# Nanobody variants against YigZ

The surface this nanobody covers on YigZ, an IMPACT family protein from the Terrabacteria group, takes in one side of a helix, several strands and nearby loops. It mixes hydrophobic and aromatic side chains with charged ones, mostly acidic. Every structure and binding outcome here is a computer prediction, and none has been measured.

Target sequence: MSYVVDKSYINEIVVEKSRFIALLHPLSSETAFDEYLAEAKKTYKDARHYTYAFRYRNLERASDDGEPQNTAGLPLLNLLKNHDLVNTAVIVVRYFGGKKLGAGRLLRTYVDAGNRVINEAKKFLEVPAFKYEIVVPISDFERTRHYLEKDGFIIDDADFSSLDVKVCVRASKEVSEAFENRYNVVSKSEAVMLKECSDEGN

Starting nanobody: EVQLVESGGGLVQPGGSLTLSCAASGFTFFVRNMAWYRQAPGKKRELVAAIYPLGSTEYMDSVKGRFTISRDNAKNSVYLQMNSLRAEDTAVYYCARLQILGWTPDSWGQGTLVTVSS

A model of the two together, with the target as the first chain:
Amino acid sequence: MSYVVDKSYINEIVVEKSRFIALLHPLSSETAFDEYLAEAKKTYKDARHYTYAFRYRNLERASDDGEPQNTAGLPLLNLLKNHDLVNTAVIVVRYFGGKKLGAGRLLRTYVDAGNRVINEAKKFLEVPAFKYEIVVPISDFERTRHYLEKDGFIIDDADFSSLDVKVCVRASKEVSEAFENRYNVVSKSEAVMLKECSDEGN
Amino acid sequence: EVQLVESGGGLVQPGGSLTLSCAASGFTFFVRNMAWYRQAPGKKRELVAAIYPLGSTEYMDSVKGRFTISRDNAKNSVYLQMNSLRAEDTAVYYCARLQILGWTPDSWGQGTLVTVSS
Repeated sequence: MSYVVDKSYINEIVVEKSRFIALLHPLSSETAFDEYLAEAKKTYKDARHYTYAFRYRNLERASDDGEPQNTAGLPLLNLLKNHDLVNTAVIVVRYFGGKKLGAGRLLRTYVDAGNRVINEAKKFLEVPAFKYEIVVPISDFERTRHYLEKDGFIIDDADFSSLDVKVCVRASKEVSEAFENRYNVVSKSEAVMLKECSDEGN
Repeated sequence: EVQLVESGGGLVQPGGSLTLSCAASGFTFFVRNMAWYRQAPGKKRELVAAIYPLGSTEYMDSVKGRFTISRDNAKNSVYLQMNSLRAEDTAVYYCARLQILGWTPDSWGQGTLVTVSS
């Protein structure tokens, strides 16, 4: 029941001339967060605050980055939790507009900025899967591709040789036994698949 | 220095297949959105397919079901498998790195020519 995002999003609000630029990023590793934070600082130079929260696997981090304690980082972390988002980071860059907001309004502003970017994002279920390499005759490739796509498998790659095609396929663990019985599997490894969620249907 | 080097272009008959490869270097590949664009003679460069860091993809309508974009983060590579090729797929194909935020390319390869002809 945990959701991820598949790309980055941005949203900006202005409150009392302060700019709050919210950035939402998928995390494939803890190192990915460091790269996104560095890029935010490069892109939005000399901002007053680079606040953030992230969840990656079982790891949770949050930072107020000089804002009053628990006015930014923790509220952003709670937003990620309330949206059931994992392997996701939110960074909010603030340029100070010359007017103090007070701690309560500041917290609500960070929550508003974070909510706007999260609500804009398309959400996916991350499901356990296997990544296979299968070998099929060239004459069978189009038929194989049709069946795989119709049945919801993801074709990651196809490498043609003189007689055969090596096809890289992702299959959920739910259907992996049936897949292995049907096709000539030459390699298998752990992977994940993203299943798109409808906000209406979950 | 950002480098994107395409390969795999060539001459192919209608209905045939080709695989394009793009080797990337000079940046942290696994956090970046990547794409293939193409430009036919006399036309504007157009998005063909895009792939996000977690493997989600988007395609232009005319190639959907025929082309597959993929990435290998361990090899810093992006691929475009093109099947059921048509004459209108004839173009120079460009690998592109997209801005982290947005859809605008910020780096391009030199391109590889694909010609689909009888």

Residues are numbered sequentially along each chain, without an antibody numbering scheme. In the starting model, the binder's first binding loop, CDR1, lies against the target helix at Ala32, Glu35 and Tyr36. CDR2 meets the target loops at Asp6, Lys7 and Pro26, while CDR3 reaches both the helix and the strands. A few framework residues touch a separate patch that includes target Phe141 and Phe160. Each variant is made from the best design so far, called the parent sequence.

Variant 1. Leucine 101 to tyrosine changes a CDR3 residue that rests against target Ser8, Tyr9, Ile10 and Leu23. The prediction flags a possible large loss of affinity, and the parent sequence stays. The model cannot place this variant reliably, but a plausible reading is that this largely hydrophobic spot has trouble accommodating tyrosine's length and polar hydroxyl.

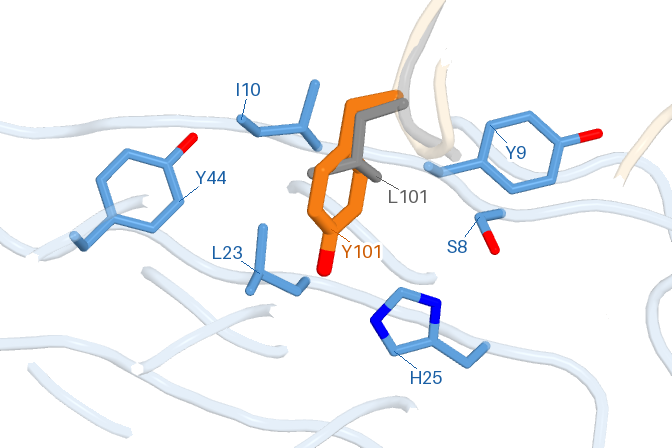
Leucine 101 to tyrosine, laid onto the parent's pose, with the old side chain in gray, the new one in orange and target residues including Tyr9, Ile10 and Leu23 in blue. In every panel, a dashed line is a polar contact in that particular model; a bond that most other predictions lack is treated as absent in the text.

Variant 2. Threonine 28 to arginine replaces a CDR1 residue that touches target Glu35 and hydrogen-bonds to it. Against the target, this makes for an essentially unchanged binder in the prediction, and it is not kept. Arg28 still leans on Glu35 without the hydrogen bond, while framework Ser84 gains one to target Glu142. Offering Glu35 an opposite charge seems to bring no net benefit.

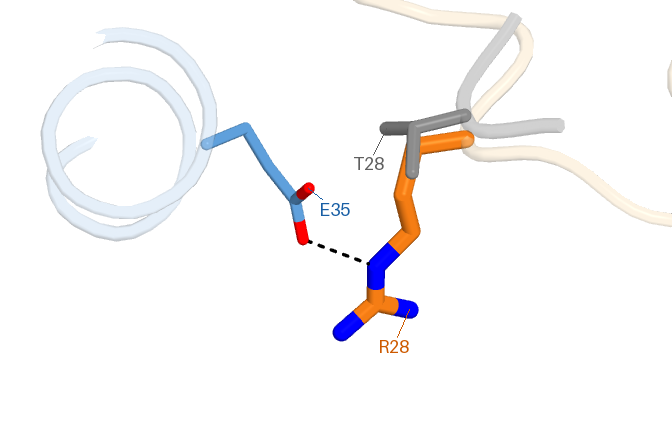
Threonine 28 to arginine, beside target Glu35.

Variant 3. Serine 56 to aspartate alters a CDR2 residue that sits against target Asp6 and forms a hydrogen bond with it. With aspartate in place, the binder is predicted to fall far short of the parent sequence. No dependable pose emerges. The likely problem is that a hydrogen-bond donor has become a negative charge next to another negative charge.

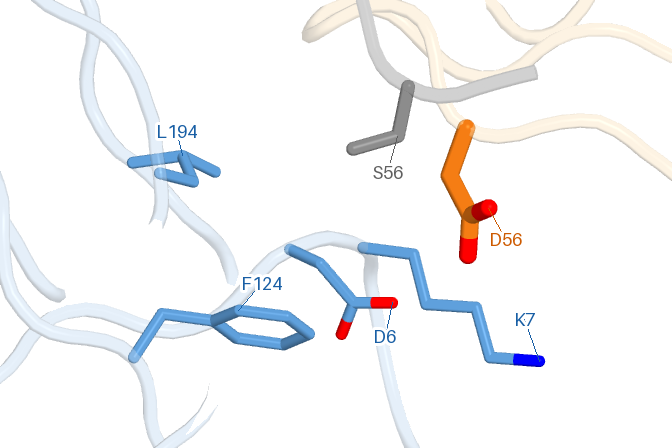
Serine 56 to aspartate, with target Asp6, Lys7, Phe124 and Leu194.

Variant 4. Leucine 54 to glycine removes the CDR2 side chain that covers target Pro26. The substitution is computed to be unfavorable for binding, so leucine stays. The variant's placement is uncertain, though losing a hydrophobic contact and loosening the loop could both carry a cost.

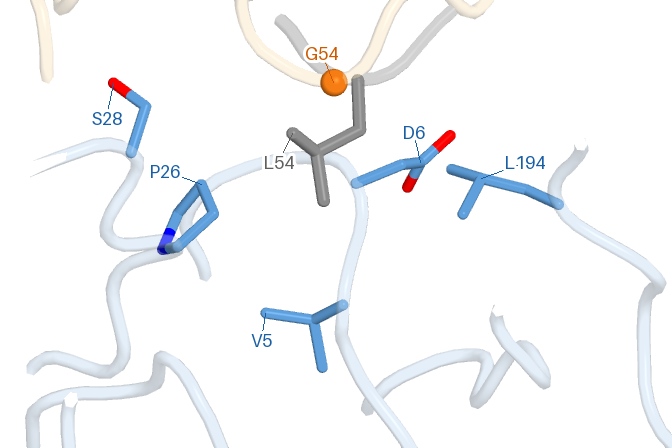
Leucine 54 to glycine, near target Asp6, Pro26 and Ser28.

Variant 5. Valine 31 to isoleucine comes together with leucine 54 to glycine. In the parent sequence, CDR1's Val31 touches target Ala32, Glu35 and Tyr36, with a backbone hydrogen bond to Tyr36, and Leu54 meets target Pro26. The pair is flagged as making little difference to predicted affinity, and neither is carried forward. Ile31 keeps the helix contacts without the hydrogen bond, Gly54 bonds backbone to backbone with target Asp6, and framework Asp72 comes near the like charge of target Asp157. Compared with variant 4, isoleucine appears to offset the cost of the glycine.

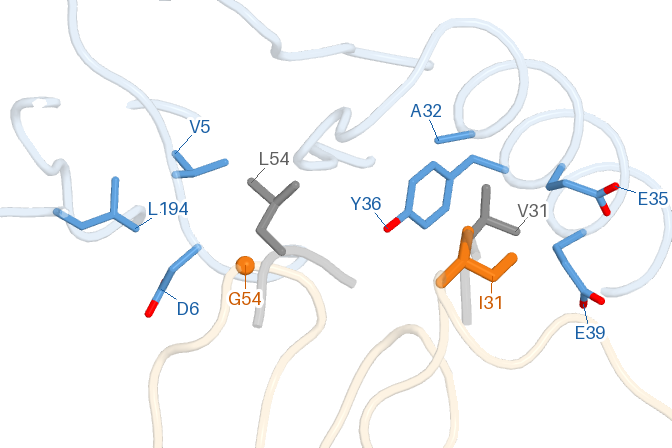
Valine 31 to isoleucine and leucine 54 to glycine, with target Asp6, Ala32, Glu35 and Tyr36.

Variant 6. Serine 56 to arginine puts a positive charge where the binder hydrogen-bonds to target Asp6. The predicted result is a worse binder, and serine stays. There is no trustworthy pose to inspect, but complementary charge is apparently not enough: arginine may be too long to reproduce serine's close contact.

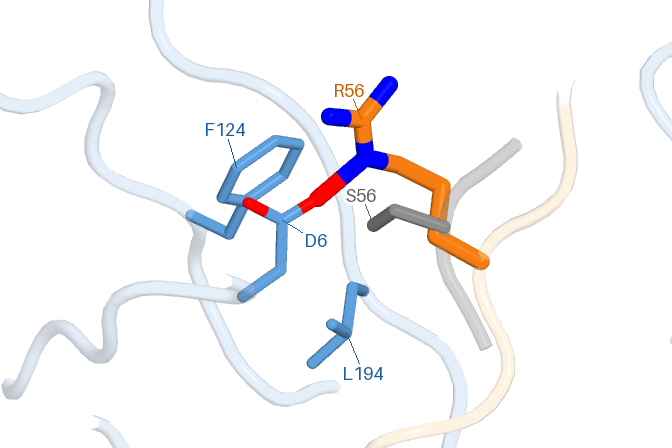
Serine 56 to arginine, with target Asp6, Phe124 and Leu194.

Variant 7. Valine 31 to methionine and serine 56 to leucine change a contact with the target helix and the partner of target Asp6. With both in place, the binder is expected to underperform the parent sequence, and its pose is unresolved. Leucine's side chain cannot hydrogen-bond, and methionine might crowd the helix, but their effects cannot be separated here.

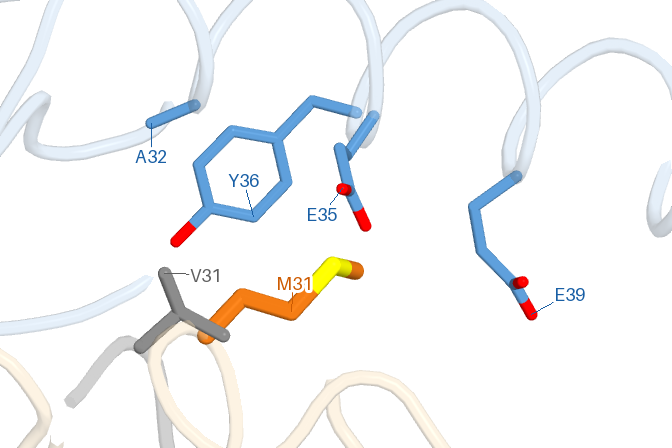
Valine 31 to methionine, with target Ala32, Glu35, Tyr36 and Glu39.

Variant 8. Isoleucine 100 to alanine trims a CDR3 side chain that lies against target Tyr36 and Glu39. This is strongly unfavorable for predicted binding, and isoleucine stays. The model settles on no clear arrangement. Alanine's lone methyl group probably cannot supply the same packing against the helix or the same support for the loop.

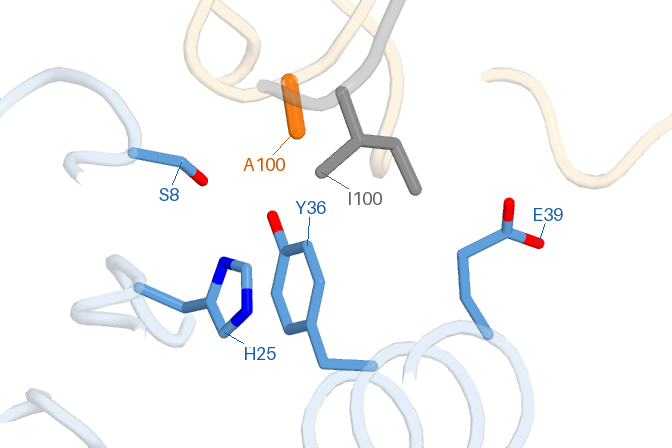
Isoleucine 100 to alanine, laid onto the parent's pose, with target Ser8, His25, Tyr36 and Glu39.

Variant 9. Phenylalanine 30 to serine takes away a CDR1 ring that touches target Ala32. The prediction flags a possible affinity gain, and this variant becomes the parent sequence. Ser30 only grazes target Ser28, so new contacts do not explain the result. Perhaps a small polar residue lets CDR1 settle more easily than the bulky ring does.

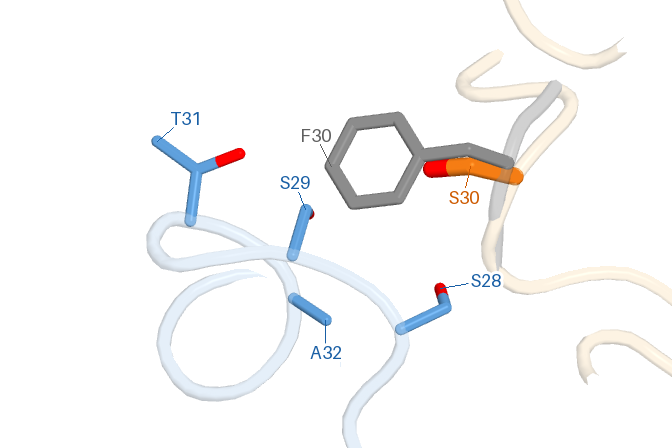
Phenylalanine 30 to serine, with target Ser28, Ser29, Thr31 and Ala32.

Variant 10. Serine 56 to glycine deletes the side chain that hydrogen-bonds to target Asp6. Against the target, this makes for a far worse binder in the model, and it is dropped. Gly56 holds no lasting contact with the target. Smallness alone is evidently insufficient, which suggests that serine's hydroxyl matters, although added flexibility may also contribute.

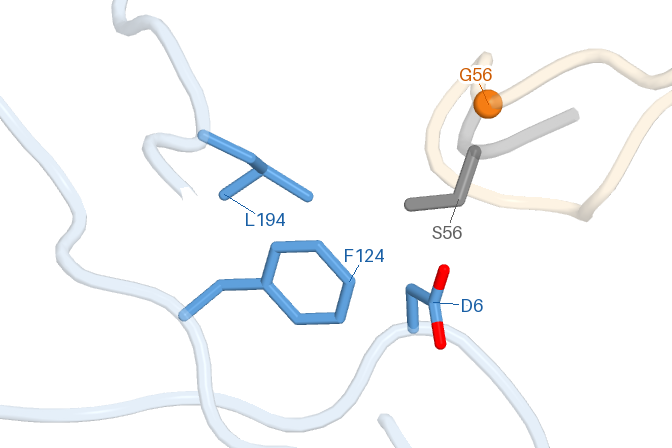
Serine 56 to glycine, with target Asp6, Phe124 and Leu194.

Variant 11. Tyrosine 52 to tryptophan is paired with leucine 101 to serine. In the current parent sequence, CDR2's Tyr52 contacts target Asp6 and Lys7, and Leu101 contacts target Ser8, Tyr9 and Ile10. With the pair in place, predicted binding trails the parent by a wide margin, and no reliable pose is found. Serine would give up hydrophobic contact with the strands and tryptophan may be too bulky, so either could be responsible.

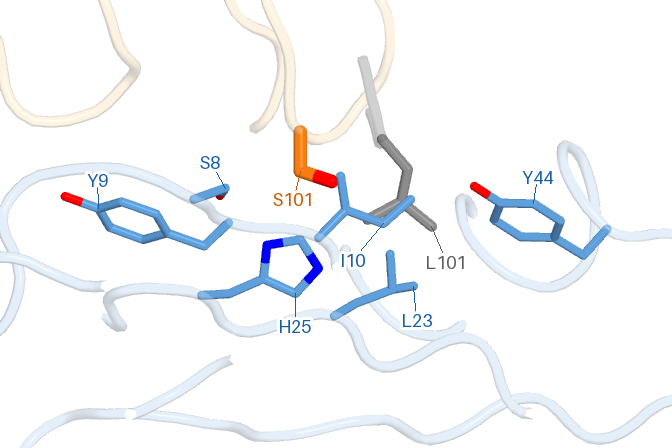
Leucine 101 to serine, near target Ser8, Tyr9, Ile10 and Leu23.

Variant 12. Proline 53 to phenylalanine accompanies isoleucine 100 to histidine. CDR2's Pro53 only brushes target Asp6 and Tyr36, while Ile100 rests on target Tyr36 and Glu39. The combination is computed to be highly unfavorable for binding and is discarded. Without a credible pose, the cause stays open: removing proline could reshape CDR2, and histidine is a more polar, differently shaped stand-in for isoleucine.

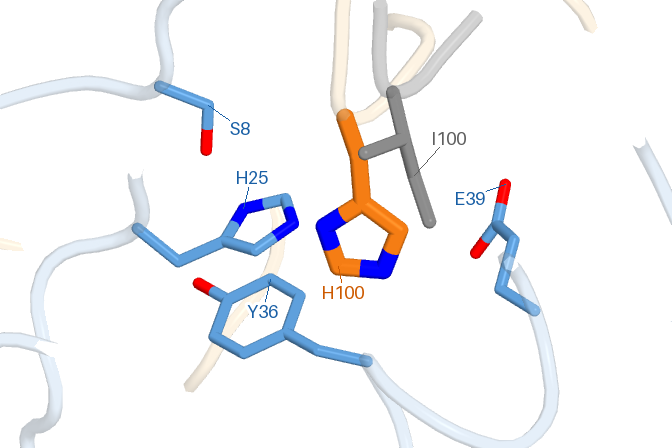
Isoleucine 100 to histidine, with target Ser8, His25, Tyr36 and Glu39.

Variant 13. Tryptophan 103 to asparagine replaces a large CDR3 residue that makes only glancing contact with target Lys7. The model flags a possible gain in affinity, and Asn103 joins Ser30 in the parent sequence. Asparagine touches Lys7 just as lightly, so the contacts leave the gain unexplained. A compact polar group may simply suit the lysine's surroundings better.

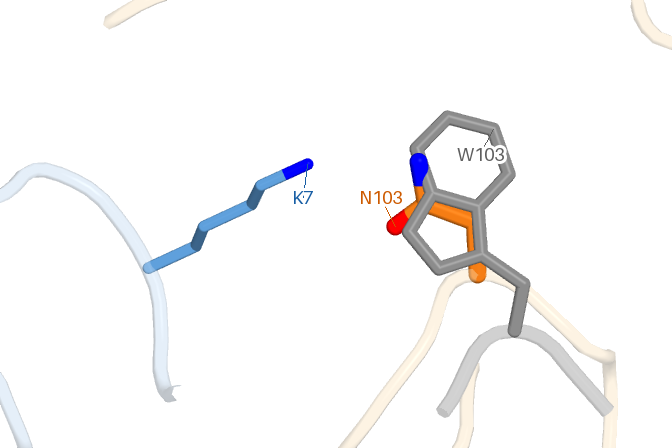
Tryptophan 103 to asparagine, beside target Lys7.

Variant 14. Serine 56 to asparagine exchanges the hydroxyl that bonds to target Asp6 for a larger amide. This makes for a worse predicted binder, and serine remains. Asn56 touches target Asp6, Phe124 and Leu194, but the hydrogen bond is gone. As with the other replacements here, the likely issue is that the new residue cannot copy serine's short polar link.

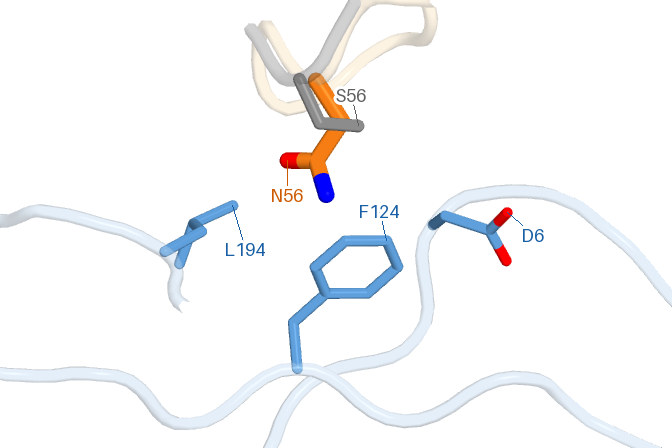
Serine 56 to asparagine, with target Asp6, Phe124 and Leu194.

Variant 15. Tyrosine 52 to glycine removes a ring lying against target Lys7, while leucine 101 to phenylalanine adds one at target Ser8, Tyr9 and Ile10. With both in place, the binder is predicted to outbind the parent sequence, and both are kept. Phe101 retains leucine's contacts and also reaches target Leu23 and His25. Gly52 hardly meets target Asp6, but binder Asn33 now hydrogen-bonds to that residue's backbone, and binder Pro53 settles against Asp6 and Pro26. Binder Thr28 loses its hydrogen bond to Glu35, and Ile100 its contact with Tyr36. Glycine may let CDR2 move closer while phenylalanine fills out the strand surface, though neither can be credited alone.

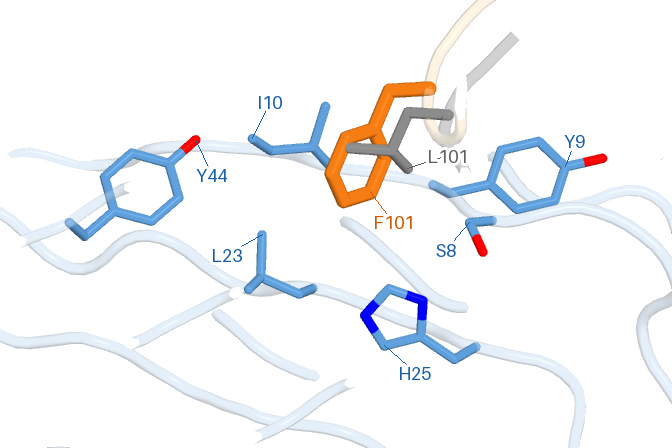
Leucine 101 to phenylalanine, with target Ser8, Tyr9, Ile10, Leu23 and His25.

The best design overall is variant 15, whose predicted binding is far better than that of the starting nanobody and whose interface is modelled with confidence. It carries phenylalanine 30 to serine, tyrosine 52 to glycine, leucine 101 to phenylalanine and tryptophan 103 to asparagine.

Final nanobody: EVQLVESGGGLVQPGGSLTLSCAASGFTFSVRNMAWYRQAPGKKRELVAAIGPLGSTEYMDSVKGRFTISRDNAKNSVYLQMNSLRAEDTAVYYCARLQIFGNTPDSWGQGTLVTVSS

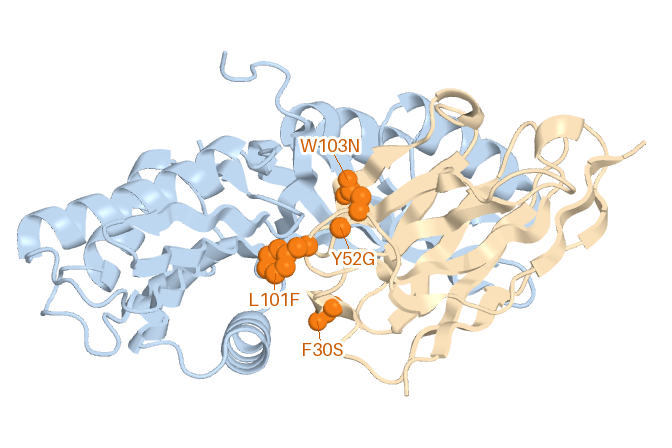
The whole final complex, with the target in pale blue, the binder in pale orange and the side chains that differ from the start as orange spheres.

Against this target, the predictions favor a hydrophobic side chain at binder position 101, covering the strands around target Tyr9, Ile10 and Leu23. Phenylalanine serves in the best design, alongside glycine at 52, whereas tyrosine at 101 fares badly in the starting background. They also favor hydrogen bonds around target Asp6, supplied in the final model by binder Asn33, the backbone of positions 54 to 56 and the Ser56 side chain. Serine is preferred at 56 over aspartate, arginine, glycine and asparagine.

Supporting hydrophobic contacts come from binder Leu54 on target Pro26 and binder Val31 on the helix. Isoleucine is worth keeping at 100, given the predicted cost of alanine, although it is not among the final model's main contacts. At binder positions 30 and 103, the predictions prefer small polar residues, which end up hydrogen-bonding to target Ser28 (through the binder's backbone) and Lys7, respectively. They argue against large rings at those two positions, polar groups at 101, stripping the side chain at 54 or 100 on its own, and giving up the hydroxyl at 56.